An arginine in the C-terminal tail of a Bacillota ATPase stood out at the site considered here, where the tail's valines, prolines and basic residues lay beside a patch of tyrosines and acidic side chains. The binder was a helical miniprotein of 64 residues. Every statement about binding rested on a prediction, and the structures too were computed rather than measured.

Target sequence: MQEEITGKIPRLIDEVEKVIFGKRESIRLTIAALLAGGHVLFEDVPGVGKTMMIKTLAKAISGTFSRVQFTPDLLPSDITGVTIFNSQTNQFEFRKGPIFTTILLADEINRTTPRSQAALLEAMSERAVTIDNHTHLLSSHFFVLATQNPIEFEGTYPLPEAQLDRFLFRLSIGYPSFDDELNLMLKPQQEEVEINQVITSEEVEELKNIVAQVYVDKQVAKYGLELITASRNHPEIVLGISPRGSSAFIQGARAYALTQGRTYVTPEDLQNILPATFGHRLRLEGGYYDEQRLNSVMEQLIEEVPVPIRQVRR

Starting binder sequence: PKSVPDLVAEWRREYPDATQAEVRMIYEAGNAVLFGGETDEDVIKRNFRRAMRRVRRELRRLRR

Folding the sequences together gives this model.
Amino acid sequence: MQEEITGKIPRLIDEVEKVIFGKRESIRLTIAALLAGGHVLFEDVPGVGKTMMIKTLAKAISGTFSRVQFTPDLLPSDITGVTIFNSQTNQFEFRKGPIFTTILLADEINRTTPRSQAALLEAMSERAVTIDNHTHLLSSHFFVLATQNPIEFEGTYPLPEAQLDRFLFRLSIGYPSFDDELNLMLKPQQEEVEINQVITSEEVEELKNIVAQVYVDKQVAKYGLELITASRNHPEIVLGISPRGSSAFIQGARAYALTQGRTYVTPEDLQNILPATFGHRLRLEGGYYDEQRLNSVMEQLIEEVPVPIRQVRR
Amino acid sequence: PKSVPDLVAEWRREYPDATQAEVRMIYEAGNAVLFGGETDEDVIKRNFRRAMRRVRRELRRLRR
């Protein structure tokens, strides 16, 4: 039953929350991106538990996990793999790189060259790797969680907006709340958390199919487009949301609605995912990154565009 | 004649101590009718008014 399988989404969120307390909405958006067939960009401070969250998610969906630390000397073949000669079989063999996994944590992608960045980004788009005219398929649920430092540091290679547009959401876990951090400080050091498998690969596929069929009323779609149009006309925005971003916004909203237990999108769903969807896709005037200014502009977009009203009489 | 946010605002004016659970009930009832799949505007309007009356009665019942 579709209702039975969609009921497993709260359990999936609960499982991941065992290792990341008090971050339920960040976990929900991560899962929504997975179910939408997208990828996420995390812009966080160090030490907030991203690796453990992602490892937990991989186990919970019955998948595998790999991590790549991006460094200036990283080569594309360190990500995708190499062809080597096997003298015992007298044949060339492809040795798979870490990208052949269900969930990939790509740490600090702005610390490597554009060439190595491109290898990851092309694999994300194709869900495959082509080496020496041979195409190797990635996992059917291949899901990238990439990080970068939101404050540019010397020796980094910032991704251009066109490349960032390939991530469905830009997320931040952030520091724990005071109370959550206090509780972590008081916990016994030896306490271990058992992580269970929650859904199978087949169930992930079924959930993705359900996401694709989540209803979007015409008035809600028009509202979403009005928010996007506002981004293109805002006096502080030099580069607004692209048509690819429009498609991402609606697909992200479908997945988000399903994580809330609904089979239809609401205007509030679009408002709730707007910061995650728009945050890496907007370029503000002045060429100067300022997270607080970006958040203020996105709030202005939400305030300026009225929610749909279904009434003839005004 | 109203959106769900307008009705939440009316509820908060009547009950300044409105809880998040009460607000959620209003959103769930209203959004299901407004955006849940029906396309006939007159049917939607009628059902919305009926749903909002029903949810307000339920919320008042829970407050005693």

In the starting model, the binder's second helix supplied most of the interface. Its Phe35 sat among Asp217, Val220, Pro267 and Pro308 of the target. Binder Asn31 hydrogen-bonded to target Glu268, and binder Ala32 and Leu34 made backbone hydrogen bonds to target Tyr264 and Arg310, respectively. From the third helix, Glu41 formed a salt bridge with that same arginine.

## Variant 1: F35L/E41D

F35L/E41D was predicted to destabilize the complex greatly relative to the starting design, which was retained. The variant could not be placed reliably on the target. Leucine lacks the broad ring that binder Phe35 had set against the target's valine and prolines, and aspartate reaches less far than the glutamate that had paired with target Arg310. Either mutation could have been responsible.

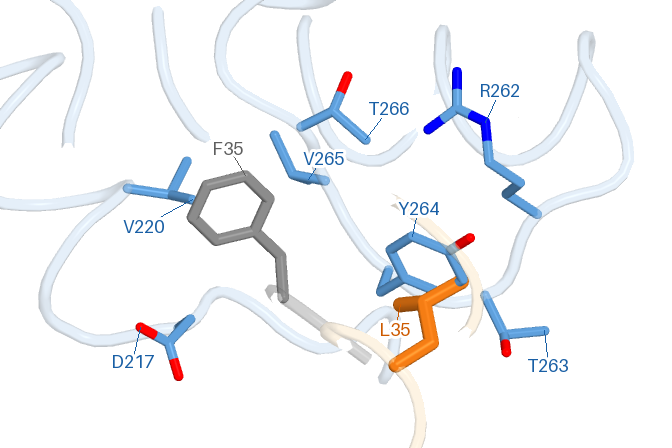
F35L laid onto the earlier design's pose near target Asp217, Val220 and Tyr264, with the old side chain gray, the new one orange and target residues blue. Only one of the repeated predictions is pictured each time, with dashes for its possible hydrogen bonds; the text goes by what most predictions agree on, which may be fewer bonds.

## Variant 2: T39D

The calculation disfavored T39D, and the starting design stayed in place. Binder Thr39, in the loop between the second and third helices, had only grazed target Tyr215, and no dependable binding geometry emerged with aspartate. So marginal a contact did not explain the loss.

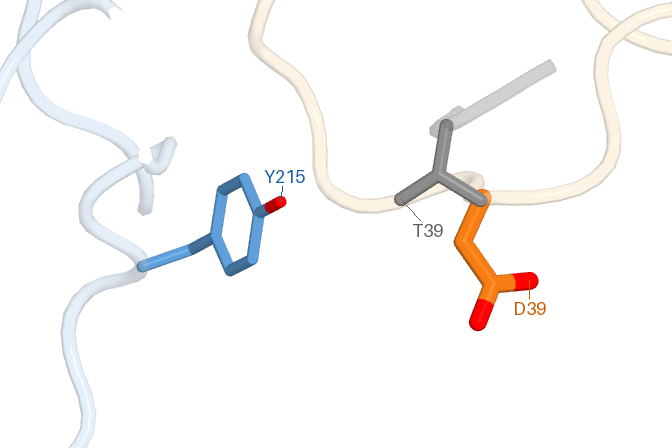
T39D beside target Tyr215.

## Variant 3: G36S

G36S gave a predicted gain and became the best design so far. Binder Gly36, in the loop just after the second helix, had scarcely reached target Tyr215 and Tyr264, whereas serine rested against Tyr264.

The binder also shifted. Its Lys2 gained a backbone-to-backbone hydrogen bond with target Val312, its Arg24 bonded to target Asn272, and its Pro5 moved from target Val307 to Ile309. Binder Asn31 and Ile44 lost touch with target Thr266 and Arg310, respectively. The benefit may have come from giving the tyrosine a small side chain to lean on, from the new pose, or from both.

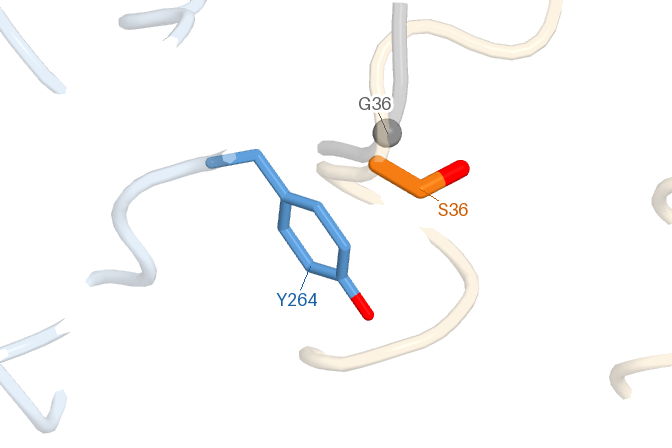
G36S beside target Tyr264.

## Variant 4: S36E/E41D

With S36E/E41D came a large predicted loss, and neither mutation was kept. Binder Ser36 had lain against target Tyr264, while binder Glu41, in the shifted pose, had touched target Arg313 and hydrogen-bonded to its backbone. The variant had no trustworthy pose. A long, charged glutamate may have fitted poorly beside the tyrosine, or the shorter Asp41 may have fallen short of the target's tail.

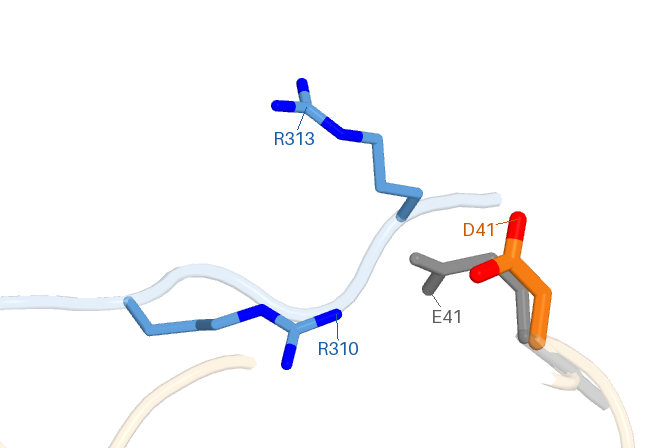
E41D laid onto the earlier design's pose, with target Arg310 and Arg313.

## Variant 5: N31S/F35R

N31S/F35R was strongly disfavored by the calculation and was set aside. Binder Asn31 had touched target Pro267 and hydrogen-bonded to Glu268, and the target residues around binder Phe35 by now included Gln219 and Arg310. Where the variant would sit remained uncertain. Arginine probably suited the partly nonpolar pocket poorly, and serine may have been too short to preserve the hydrogen bond.

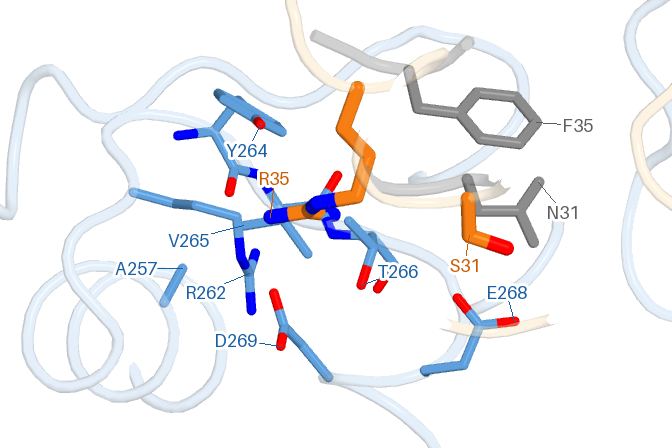
N31S/F35R superimposed on the earlier design's pose, near target Arg262, Tyr264, Thr266 and Glu268.

## Variant 6: L7A/A32R

L7A/A32R was predicted to stabilize the complex substantially, and both mutations joined G36S in the best design so far. Position 7, in the binder's first helix, made no persistent target contact as either leucine or alanine. In the second helix, Arg32 kept the backbone hydrogen bond to target Tyr264 and added contact with target Arg262. A hydrogen bond from binder Lys45 to the backbone of target Arg314 disappeared.

The new contact brought like charges together, but arginines can lie against one another through their flat ends and long stems, and that packing may have outweighed the repulsion. A32R was the more obvious candidate for the gain, although an indirect effect of L7A could not be excluded.

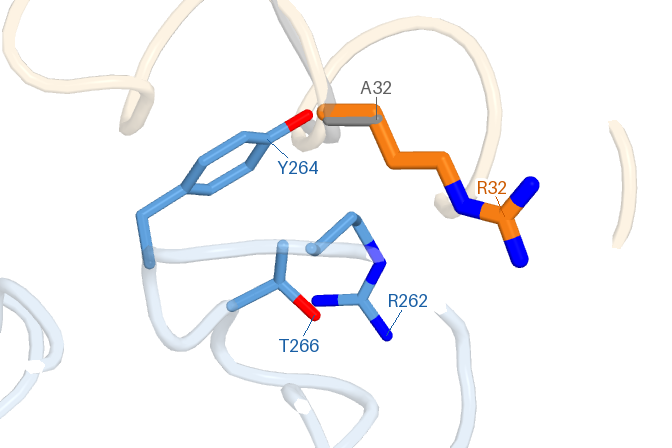
A32R with target Arg262, Tyr264 and Thr266.

## Variant 7: R32I/F35L

The calculation weighed heavily against R32I/F35L, which was dropped. Binder Arg32 had lain along target Arg262 and binder Phe35 had occupied the pocket by target Val220 and Pro267, but their replacements yielded no convincing complex. This was another loss involving Phe35, consistent with a need for its ring, though each such variant had carried a second mutation.

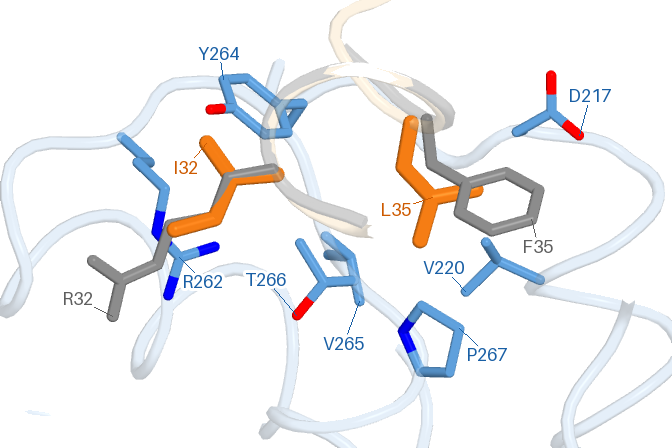
R32I/F35L laid onto the earlier design's pose, among target Asp217, Val220, Arg262, Tyr264 and Pro267.

## Variant 8: E28I/K45E

E28I/K45E was favored by the calculation, and both mutations were carried forward. In the binder's second helix, Ile28 touched target Glu268 as glutamate had, but without setting one acid against another. In the third helix, Glu45 kept the lysine's contact with target Val312 and also reached Arg314. Binder Arg49 gained a hydrogen bond to the backbone of that arginine, and the charge of binder Lys2 no longer lay close to it. Better charge matching at either position was a plausible cause.

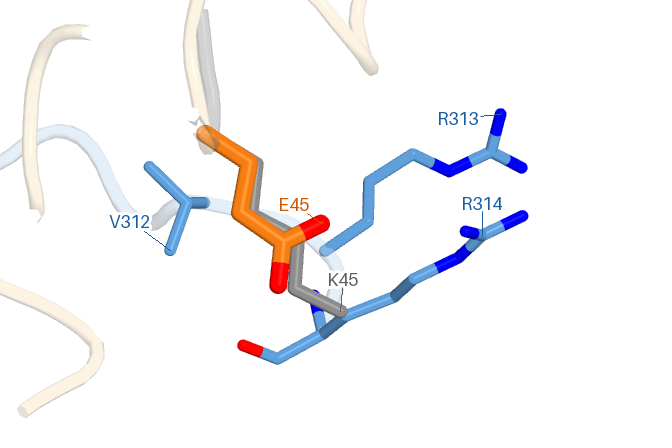
K45E alongside target Val312, Arg313 and Arg314.

## Variant 9: F48I

F48I produced a large predicted loss, so phenylalanine was retained. Phe48, in the binder's third helix, had pressed against target Val312, whereas isoleucine made no lasting target contact. Binder Ile44 met Val312 instead, but binder Lys2 lost its backbone bond to that valine, and binder Pro5 and Arg24 parted from target Ile309 and Asn272. The ring therefore appeared to support a wider arrangement that a shorter, branched side chain could not maintain.

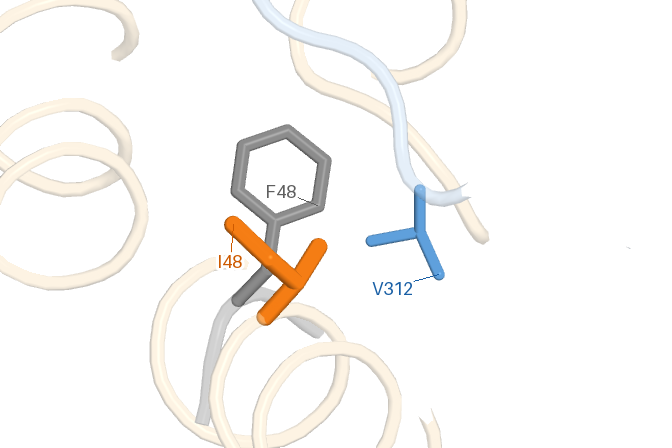
F48I next to target Val312.

## Variant 10: K2E/Y27R

K2E/Y27R was predicted to destabilize the complex and was not adopted. Near the binder's N terminus, Glu2 preserved the backbone bond with target Val312 but lost the lysine's packing against Val312 and Arg314. In the second helix, Arg27 kept the tyrosine's contact with target Val307 and added Glu268.

Binder Glu41 switched its salt bridge from target Arg310 to Arg313, and binder Glu45 and Arg49 both let go of target Arg314. Although each new charge looked complementary to its surroundings, a looser hold on the tail may have mattered more.

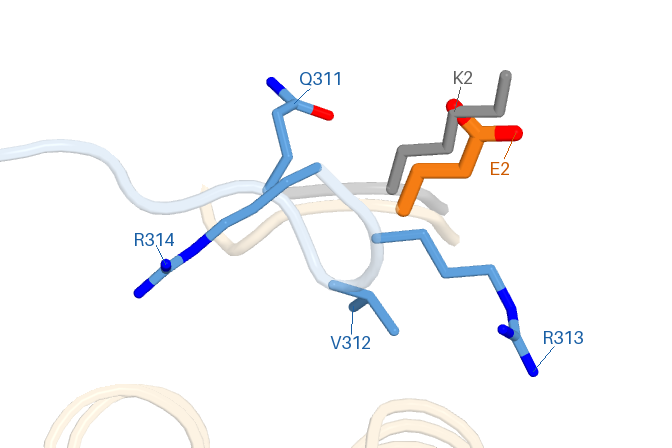
K2E with target Gln311, Val312, Arg313 and Arg314.

## Variant 11: E45D

E45D left the predicted stability essentially unchanged, and glutamate was kept. Binder Glu45 had touched target Val312 and Arg314, while aspartate met Arg313 and hydrogen-bonded to its backbone. The salt bridge between binder Glu41 and target Arg310 was lost. The tail seemed able to accommodate either acid through different contacts.

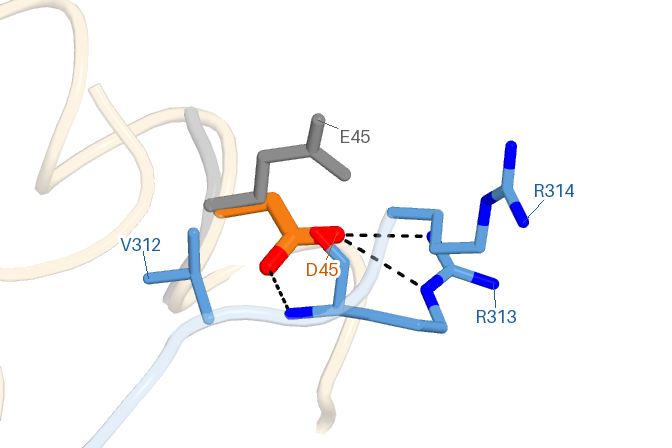
E45D alongside target Val312, Arg313 and Arg314.

## Variant 12: D42E

The calculation was about neutral toward D42E, which was not taken forward. Asp42, in the binder's third helix, had only brushed target Arg314, and glutamate found no consistent partner. This fitted a peripheral position where the charge had been conserved.

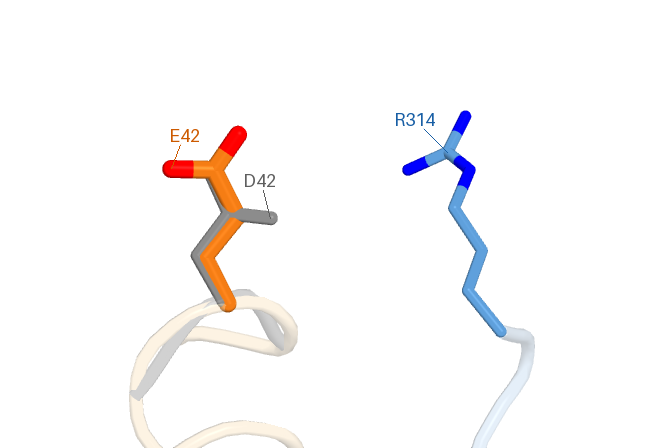
D42E near target Arg314.

## Variant 13: R32F/S36A

For R32F/S36A the prediction was a severe loss, and the best design so far stood. Binder Phe32 still touched target Arg262, kept the backbone bond to Tyr264 and added Thr266, while binder Ala36 remained against Tyr264. The contacts thus offered little explanation. Removing the arginine's charge or the serine's hydroxyl may have mattered, but the two effects could not be separated.

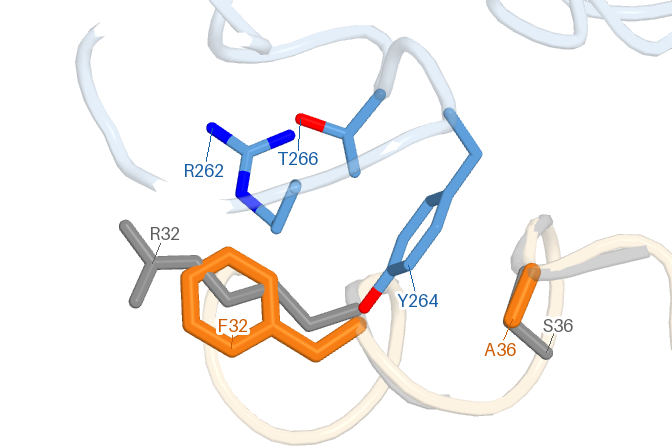
R32F/S36A with target Arg262, Tyr264 and Thr266.

## Variant 14: S36I

S36I was predicted to destabilize the complex markedly, and serine stayed. Binder Ser36 had fitted against target Tyr264, but with isoleucine the binder had no well-defined placement. A bulky, branched residue probably crowded the tyrosine or strained a loop that had accommodated glycine and serine.

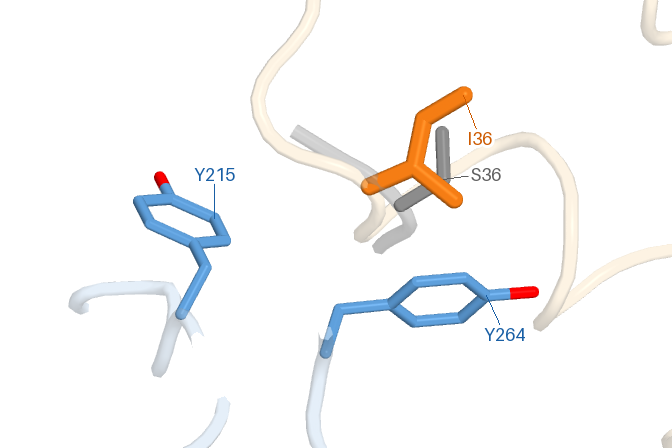
S36I with target Tyr215 and Tyr264.

## The resulting design

The best design overall was variant 8, carrying L7A/E28I/A32R/G36S/K45E relative to the start. It was predicted to form a far more stable complex than the starting design, and its interface was modelled with confidence.

Final binder sequence: PKSVPDAVAEWRREYPDATQAEVRMIYIAGNRVLFSGETDEDVIERNFRRAMRRVRRELRRLRR

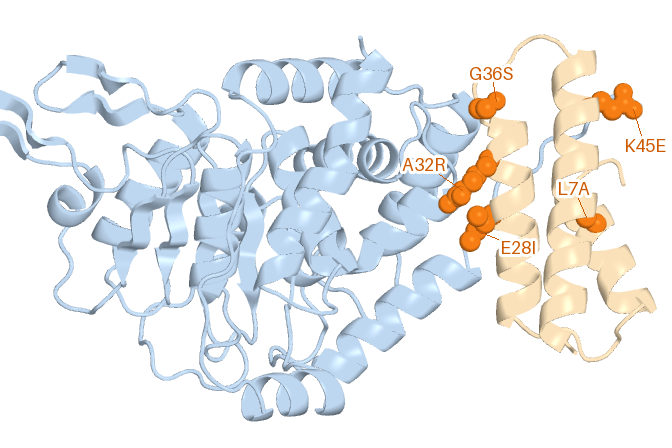
The whole final complex, with the target pale blue, the binder pale orange and the side chains that differ from the start as orange spheres.

The predictions favored a binder that set its second helix against the target while holding the C-terminal tail with its third helix and N terminus. The best model had Phe35 in the pocket by target Val220, Pro267 and Pro308, with hydrogen bonds from binder Asn31 to target Glu268 and from binder Arg24 to target Gln271 and Asn272. Single mutations gave the clearest support for a small serine at binder position 36, against target Tyr264, and an aromatic ring at 48, against target Val312. Paired mutations pointed less directly to phenylalanine at 35, arginine at 32, an uncharged residue at 28, glutamate at 41 and an acid at 45, where either length served.

The changes to avoid, by these predictions, were bulk at binder position 36, a shorter branched residue at 48 and aspartate at 39. Replacing Phe35, exchanging Arg32 for a large hydrophobic residue, shortening Glu41 and the charge changes of K2E/Y27R also accompanied predicted losses, though only in variants carrying two mutations.